The target is HspQ, a bacterial heat shock protein. The site on it combines strands bearing acidic and hydrophobic side chains with a short helical stretch and neighbouring loops. The binder is a nanobody.

Target sequence: MTDPTMRTAKFGLGAVVRHRIYPFRGIVFDVDPIFDNTEEWWLAIPEEVRPRKDQPFYHLLAENAESEYVAYVSEQNLVPDTSGEALRHAGIAEVFERDAAGTYRIRDRHPN

Starting nanobody: EVQLVESGGGLVQAGGSLRLSCVASGINIGNQLMAWYRQPPGNERDWVATIVGRRTFYADSVKGRFTVSRDNAKNTLYLQMNSLEPEDTATYYCWDLENNIWGQGTLVTVSS

Every structure and binding outcome here is a prediction from a modelled interface, not a measurement.

At the start, the nanobody's CDR2 loop lies against target Phe29, Asp30 and Asp32, while binder Tyr37, Trp47 and Thr50 gather around target Glu94. CDR1 reaches target Val70, and CDR3 covers target His89 and Ala90. Each step makes one or two swaps in the parent, the best design so far.

Does swapping binder Arg54 to Gln undermine what the parent already does well against the target?

Prediction: Yes, it undermines it badly. In the parent, this CDR2 arginine forms salt bridges with target Asp30 and Asp32. With glutamine, the nanobody cannot be placed reliably, which suggests that the acidic patch needs a positive partner. The swap is dropped.

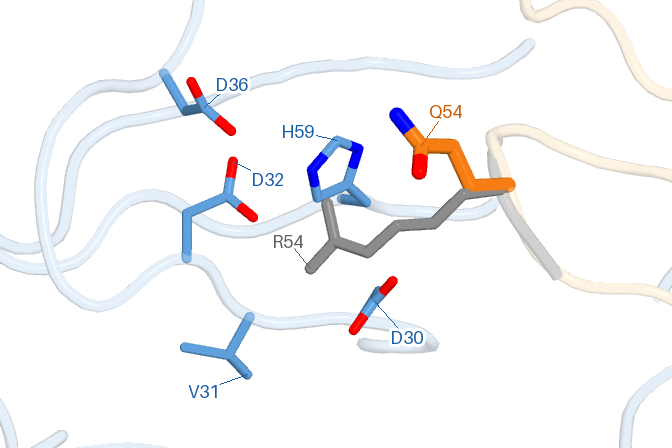
Arg54 to Gln near target Asp30, Asp32 and Asp36, with the old side chain gray, the new one orange and target residues blue. Throughout, dashed lines are the polar contacts of just the one model drawn; the discussion ignores those that don't recur across predictions.

Are the binder swaps Ala35 to Tyr and Glu98 to Val likely to strengthen binding?

Prediction: No, they probably weaken it greatly. Ala35 in CDR1 only grazes target Glu94, and Glu98 in CDR3 rests on target Tyr69. The variant has no dependable binding geometry. Tyrosine may crowd the space beside Glu94, but either swap could be responsible, and neither is kept.

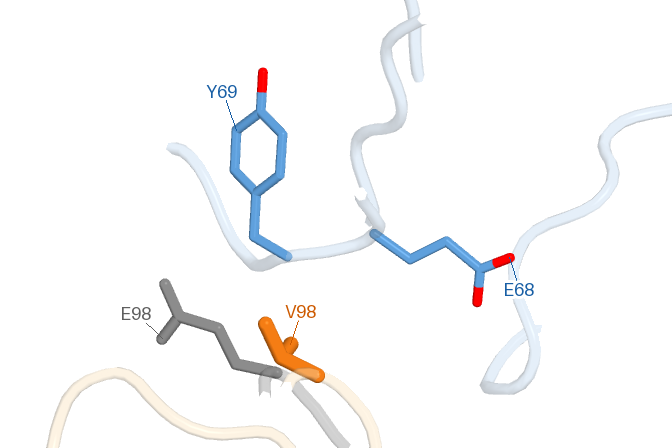
Glu98 to Val beside target Glu68 and Tyr69, with the variant laid onto the parent's pose.

How is binding affected by changing binder Thr50 to Tyr and Phe57 to Leu?

Prediction: Very negatively, so the parent stays. In its CDR2, Thr50 hydrogen-bonds to target Glu94, and Phe57 lies against target Val95, Ile106 and Arg107. No trustworthy arrangement emerges for the variant. Extra bulk at position 50, a lost ring at 57, or both may spoil the fit.

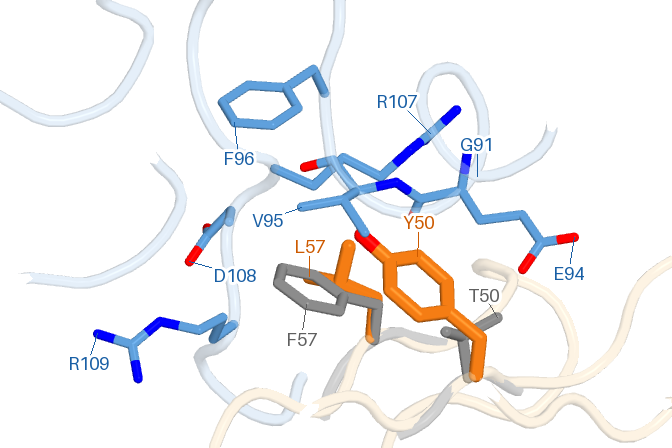
Thr50 to Tyr and Phe57 to Leu, overlaid on the parent's pose near target Glu94, Val95 and Arg107.

Does swapping binder Gln32 to Tyr leave binding unchanged?

Prediction: No, modelled binding goes down. This CDR1 glutamine touches target Val70 and hydrogen-bonds to its backbone. A rigid ring may be unable to reproduce that bond, though the variant's placement is too uncertain to tell. Glutamine stays.

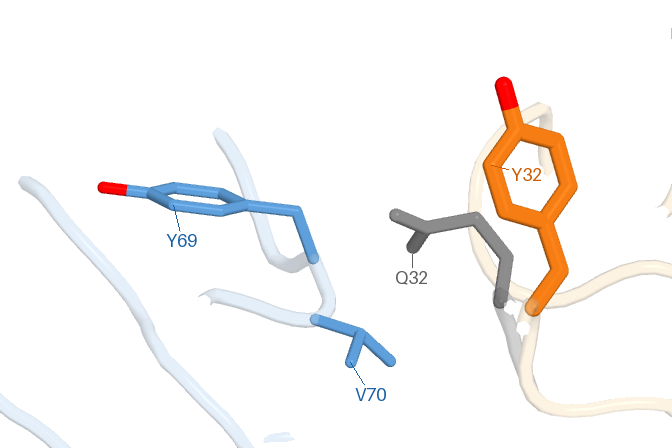
Gln32 to Tyr beside target Tyr69 and Val70.

Does changing binder Thr56 to Lys undermine what the parent does well?

Prediction: No, it keeps pace. Neither residue makes a lasting contact with the target from this CDR2 position, which fits the similar outcome. With no clear gain, the parent is retained.

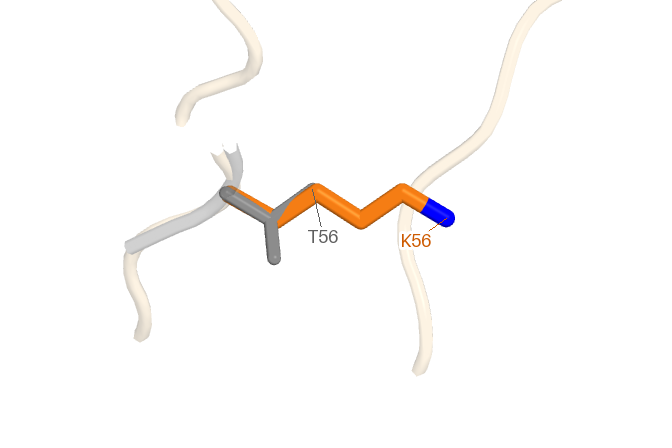
Thr56 to Lys, with no target residue close enough to draw.

Is swapping binder Leu97 to Glu likely to strengthen binding?

Prediction: No, it probably weakens it. The CDR3 leucine nestles against target Glu68, His89 and Ala90. Glutamate still touches the latter two and hydrogen-bonds to His89, but brings its negative charge close to Glu68. The spot seems to suit a nonpolar side chain, with repulsion perhaps adding to the cost. Leucine stays.

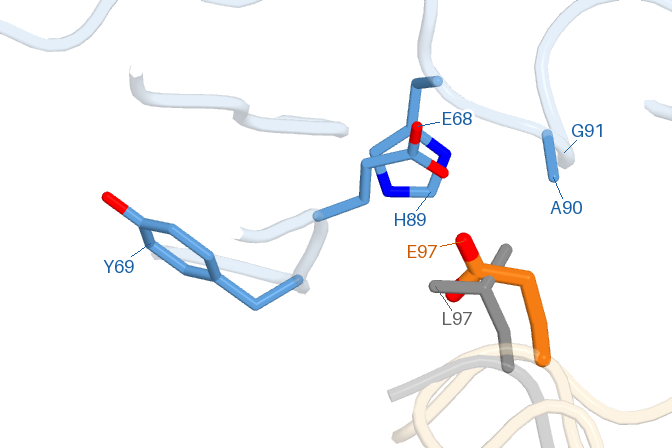
Leu97 to Glu among target Glu68, His89 and Ala90.

How is binding affected by swapping binder Arg55 to Tyr?

Prediction: Positively, and by a wide margin. The CDR2 arginine forms a salt bridge with target Asp30, hydrogen-bonds to the backbone of Phe29 and touches Ile106. Tyrosine gives these up, lying against target Asp30 and Arg109 and hydrogen-bonding to the latter. Binder Ile51, Gly53 and Arg54 also gain contacts with target Asn112, while binder Leu33 loses target Gly91.

A broad, neutral ring plausibly suits Arg109 better than another positive charge does, letting the target's C-terminal tail settle along CDR2. This variant becomes the parent.

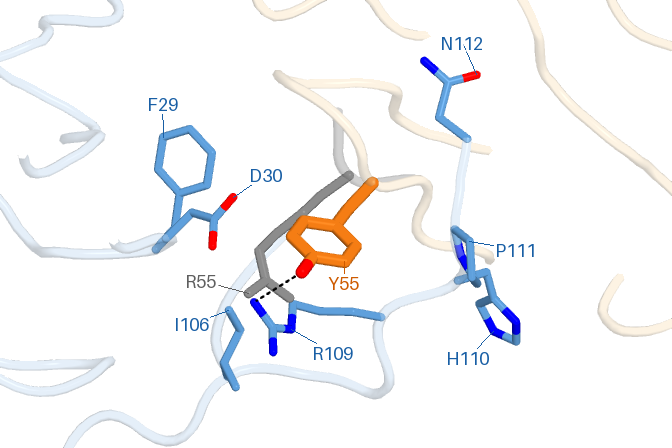
Arg55 to Tyr with target Phe29, Asp30, Arg109 and Asn112.

Do the binder swaps Phe57 to Arg and Glu98 to Tyr leave binding unchanged?

Prediction: No, computed binding falls sharply. Phe57 now lies against target Val95 and the stretch from Ile106 to Arg109, while binder Glu98 meets target Tyr69. The variant finds no convincing position. Arginine may be unwelcome among hydrophobic residues and other arginines, but its effect is not isolated. Both swaps are dropped.

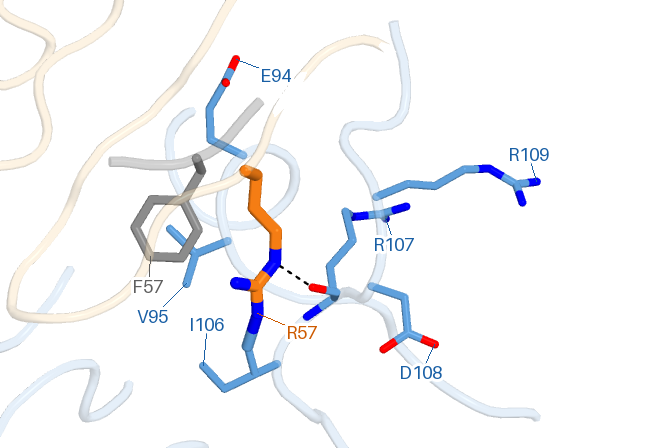
Phe57 to Arg near target Val95, Ile106, Arg107 and Arg109.

Does changing binder Ala35 to Ser and Thr56 to Lys undermine the parent's strengths?

Prediction: No, it builds on them. Serine adds a hydrogen bond to target Glu94, which alanine hardly reaches. Lysine keeps threonine's backbone-to-backbone bond with target His110, loses its side-chain bond there, and leans on target Asn112.

The same lysine swap is neutral in the starting design, but position 56 now touches the tail, so serine cannot take sole credit. Both swaps are carried forward.

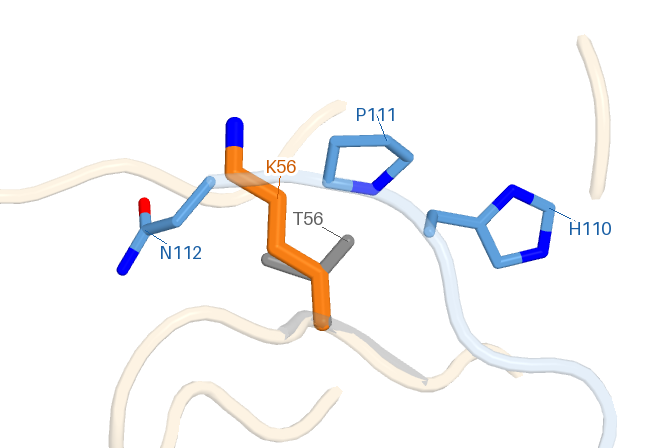
Thr56 to Lys beside target His110, Pro111 and Asn112.

Are the binder swaps Gly53 to Ala and Tyr55 to Trp likely to strengthen binding?

Prediction: Yes, likely. Alanine preserves this CDR2 position's backbone bond to target Asn112 and adds contact with target Phe29. Tryptophan still lies against target Asp30 and Arg109, gains a hydrogen bond to Asp30, and extends to His110 and Pro111. Both may fill the interface more completely, though their shares are unknown. The pair enters the parent.

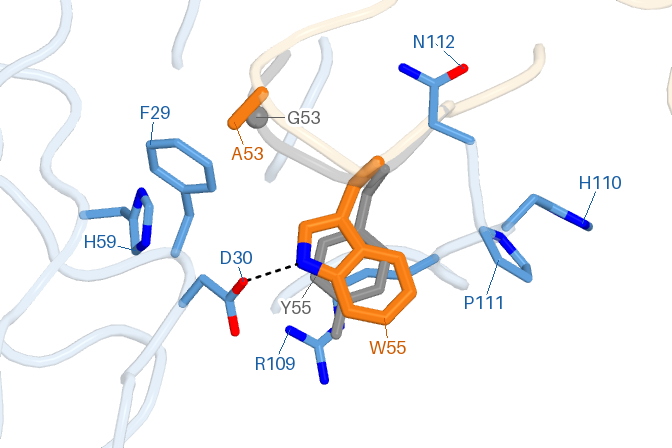
Gly53 to Ala and Tyr55 to Trp with target Phe29, Asp30 and Arg109 through Asn112.

How is binding affected by changing binder Trp55 to Ile and Lys56 to Gln?

Prediction: Negatively, and severely so. Isoleucine still touches target Asp30 and Arg109, but lacks tryptophan's hydrogen bond and its reach to His110 and Pro111. Glutamine merely brushes the tail, without the backbone bond to target His110. Binder Phe57 and Lys63 also lose target Asp108, a salt bridge partner in the case of Lys63. The pair appears to loosen the whole tail and is dropped.

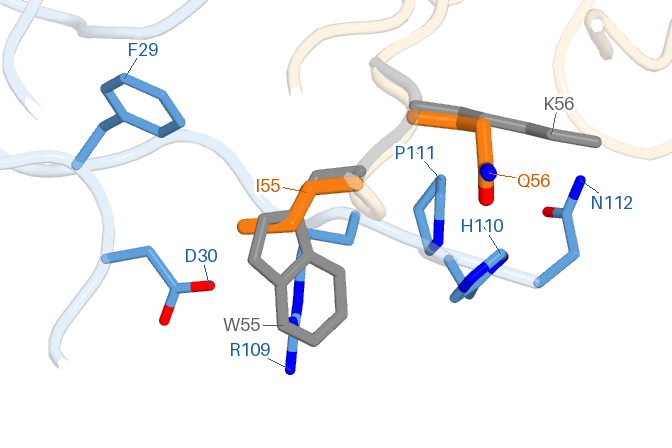
Trp55 to Ile and Lys56 to Gln near target Asp30, Arg109, His110 and Pro111.

Does swapping binder Val52 to Thr and Leu97 to Lys leave binding unchanged?

Prediction: No, expected binding drops steeply. Val52 in CDR2 sits against target Phe29 and Val70, and binder Leu97 against target Glu68, His89 and Ala90. How the variant would sit is unresolved. Both swaps put polar groups where nonpolar ones fit, which may outweigh any attraction between lysine and Glu68. The parent stays.

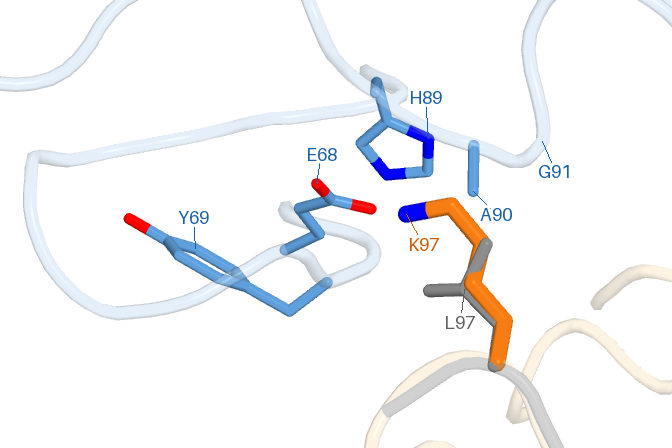
Leu97 to Lys, superimposed on the parent's pose near target Glu68, His89 and Ala90.

Does changing binder Ala53 to Pro undermine what the parent does well?

Prediction: Yes, it undermines it. Alanine rests on target Phe29 and bonds through its backbone to target Asn112, whereas proline only skims these and target His59. Proline's constrained backbone and missing amide hydrogen may be the reason. Binder Val52 picks up a backbone bond to Asn112, apparently too little to compensate, and alanine stays.

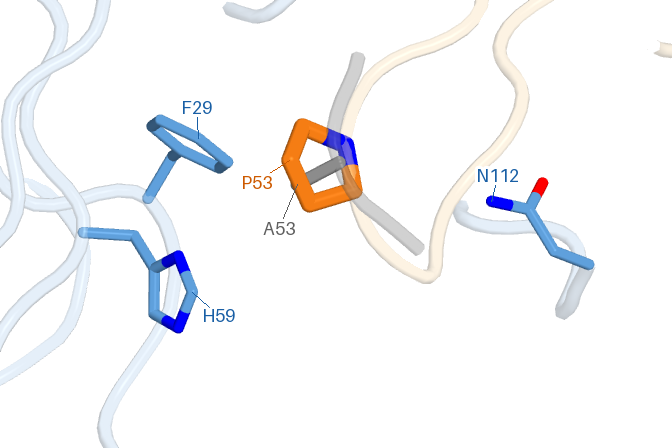
Ala53 to Pro beside target Phe29, His59 and Asn112.

Are the binder swaps Lys56 to Tyr and Phe57 to Arg likely to strengthen binding?

Prediction: No, they probably weaken it a great deal. In the parent, these neighbours together touch target Val95, Ile106 through His110, and Asn112. The variant yields no reliable complex and is dropped. Arginine at 57 again accompanies a large loss, which casts suspicion on it, though both cases include another swap.

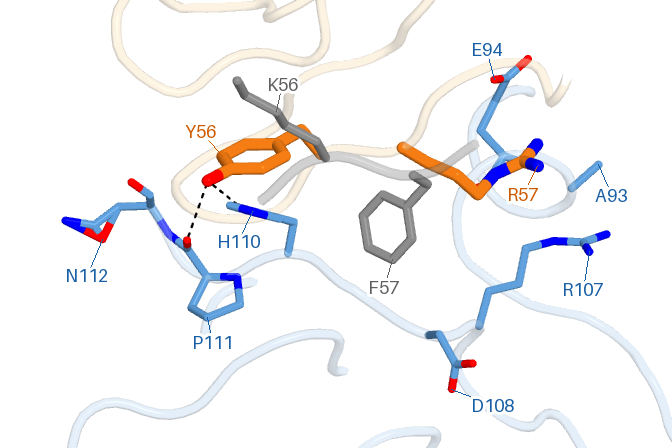
Lys56 to Tyr and Phe57 to Arg near target Glu94, Arg107, Asp108 and His110.

How is binding affected by swapping binder Arg54 to Tyr?

Prediction: Very negatively. Tyrosine preserves the backbone bond with target Asn112 but loses arginine's salt bridges to target Asp30, Asp32 and Asp36. Two quite different neutral residues, glutamine and tyrosine, both fare poorly here, pointing to charge as the missing feature. Arginine stays.

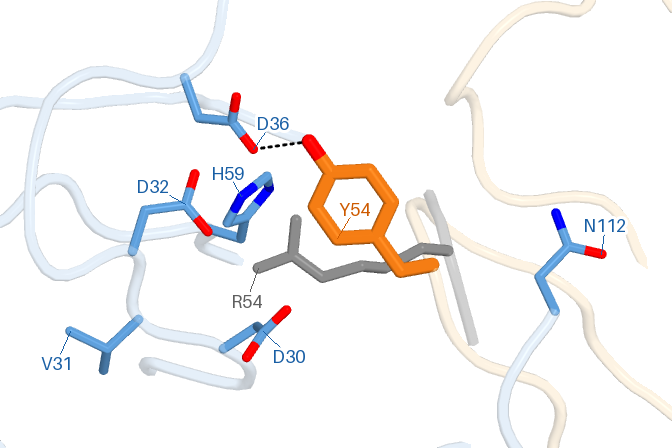
Arg54 to Tyr with target Asp30, Asp32, Asp36 and Asn112.

Do the binder swaps Trp55 to His and Leu97 to Asn leave binding unchanged?

Prediction: No, modelled binding goes far down. Histidine keeps the hydrogen bond to target Asp30 and touches Phe29 and Arg109, but no longer covers His110 and Pro111. Asparagine trades leucine's close packing for hydrogen bonds to target Glu68 and His89. Those bonds seem a poor exchange for the lost surface contact, although the two effects cannot be separated. Neither swap is kept.

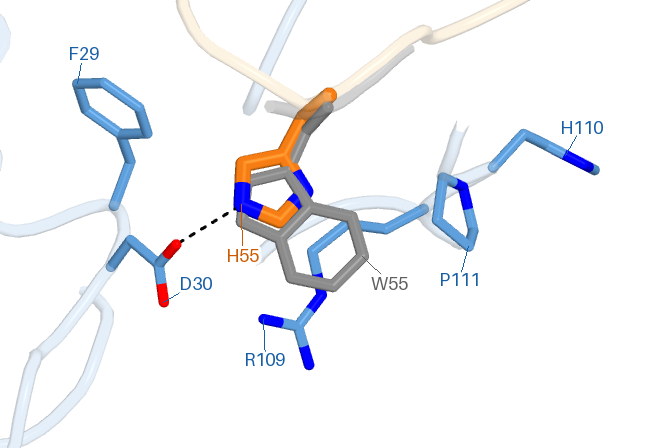
Trp55 to His near target Phe29, Asp30 and Arg109 through Pro111.

The best design overall carries Ala35 to Ser, Gly53 to Ala, Arg55 to Trp and Thr56 to Lys. It is predicted to bind far better than the starting nanobody, and its interface is modelled with confidence.

Final nanobody: EVQLVESGGGLVQAGGSLRLSCVASGINIGNQLMSWYRQPPGNERDWVATIVARWKFYADSVKGRFTVSRDNAKNTLYLQMNSLEPEDTATYYCWDLENNIWGQGTLVTVSS

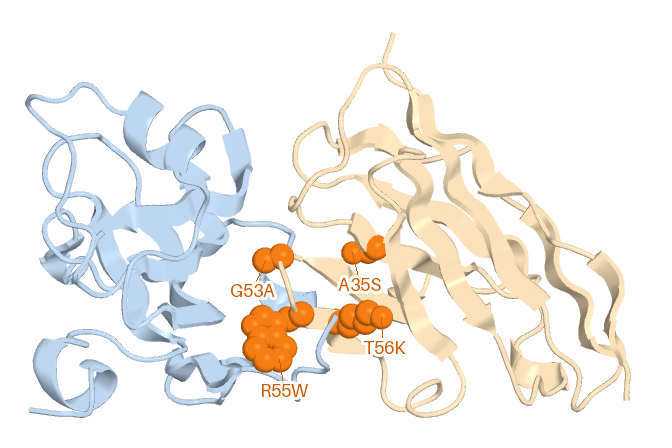
The final complex, with the target pale blue, the binder pale orange and side chains that differ from the start as orange spheres.

Against HspQ, the predictions favor an interface carried mainly by CDR2. It needs a positive side chain at binder position 54 for target Asp30, Asp32 and Asp36, and a large aromatic at 55 to span Asp30 and the C-terminal tail. Binder Val52 and Ala53 offer compact nonpolar surfaces to target Phe29, and binder Phe57 covers target Val95 and Ile106 through Arg109. The backbone at binder positions 53, 54 and 56 holds the tail with hydrogen bonds.

Around target Glu94, the favored design places hydroxyl groups from binder Ser35, Tyr37 and Thr50, flanked by Trp47 and Trp95. In CDR3, it keeps nonpolar Leu97 against target Glu68, His89 and Ala90.

Single swaps in the binder argue against a neutral residue at 54, proline at 53, glutamate at 97 and tyrosine at 32. Paired swaps warn, less conclusively, against bulky rings at 35 or 50, a smaller side chain at 55, replacing Phe57, and polar residues at 52 or 97.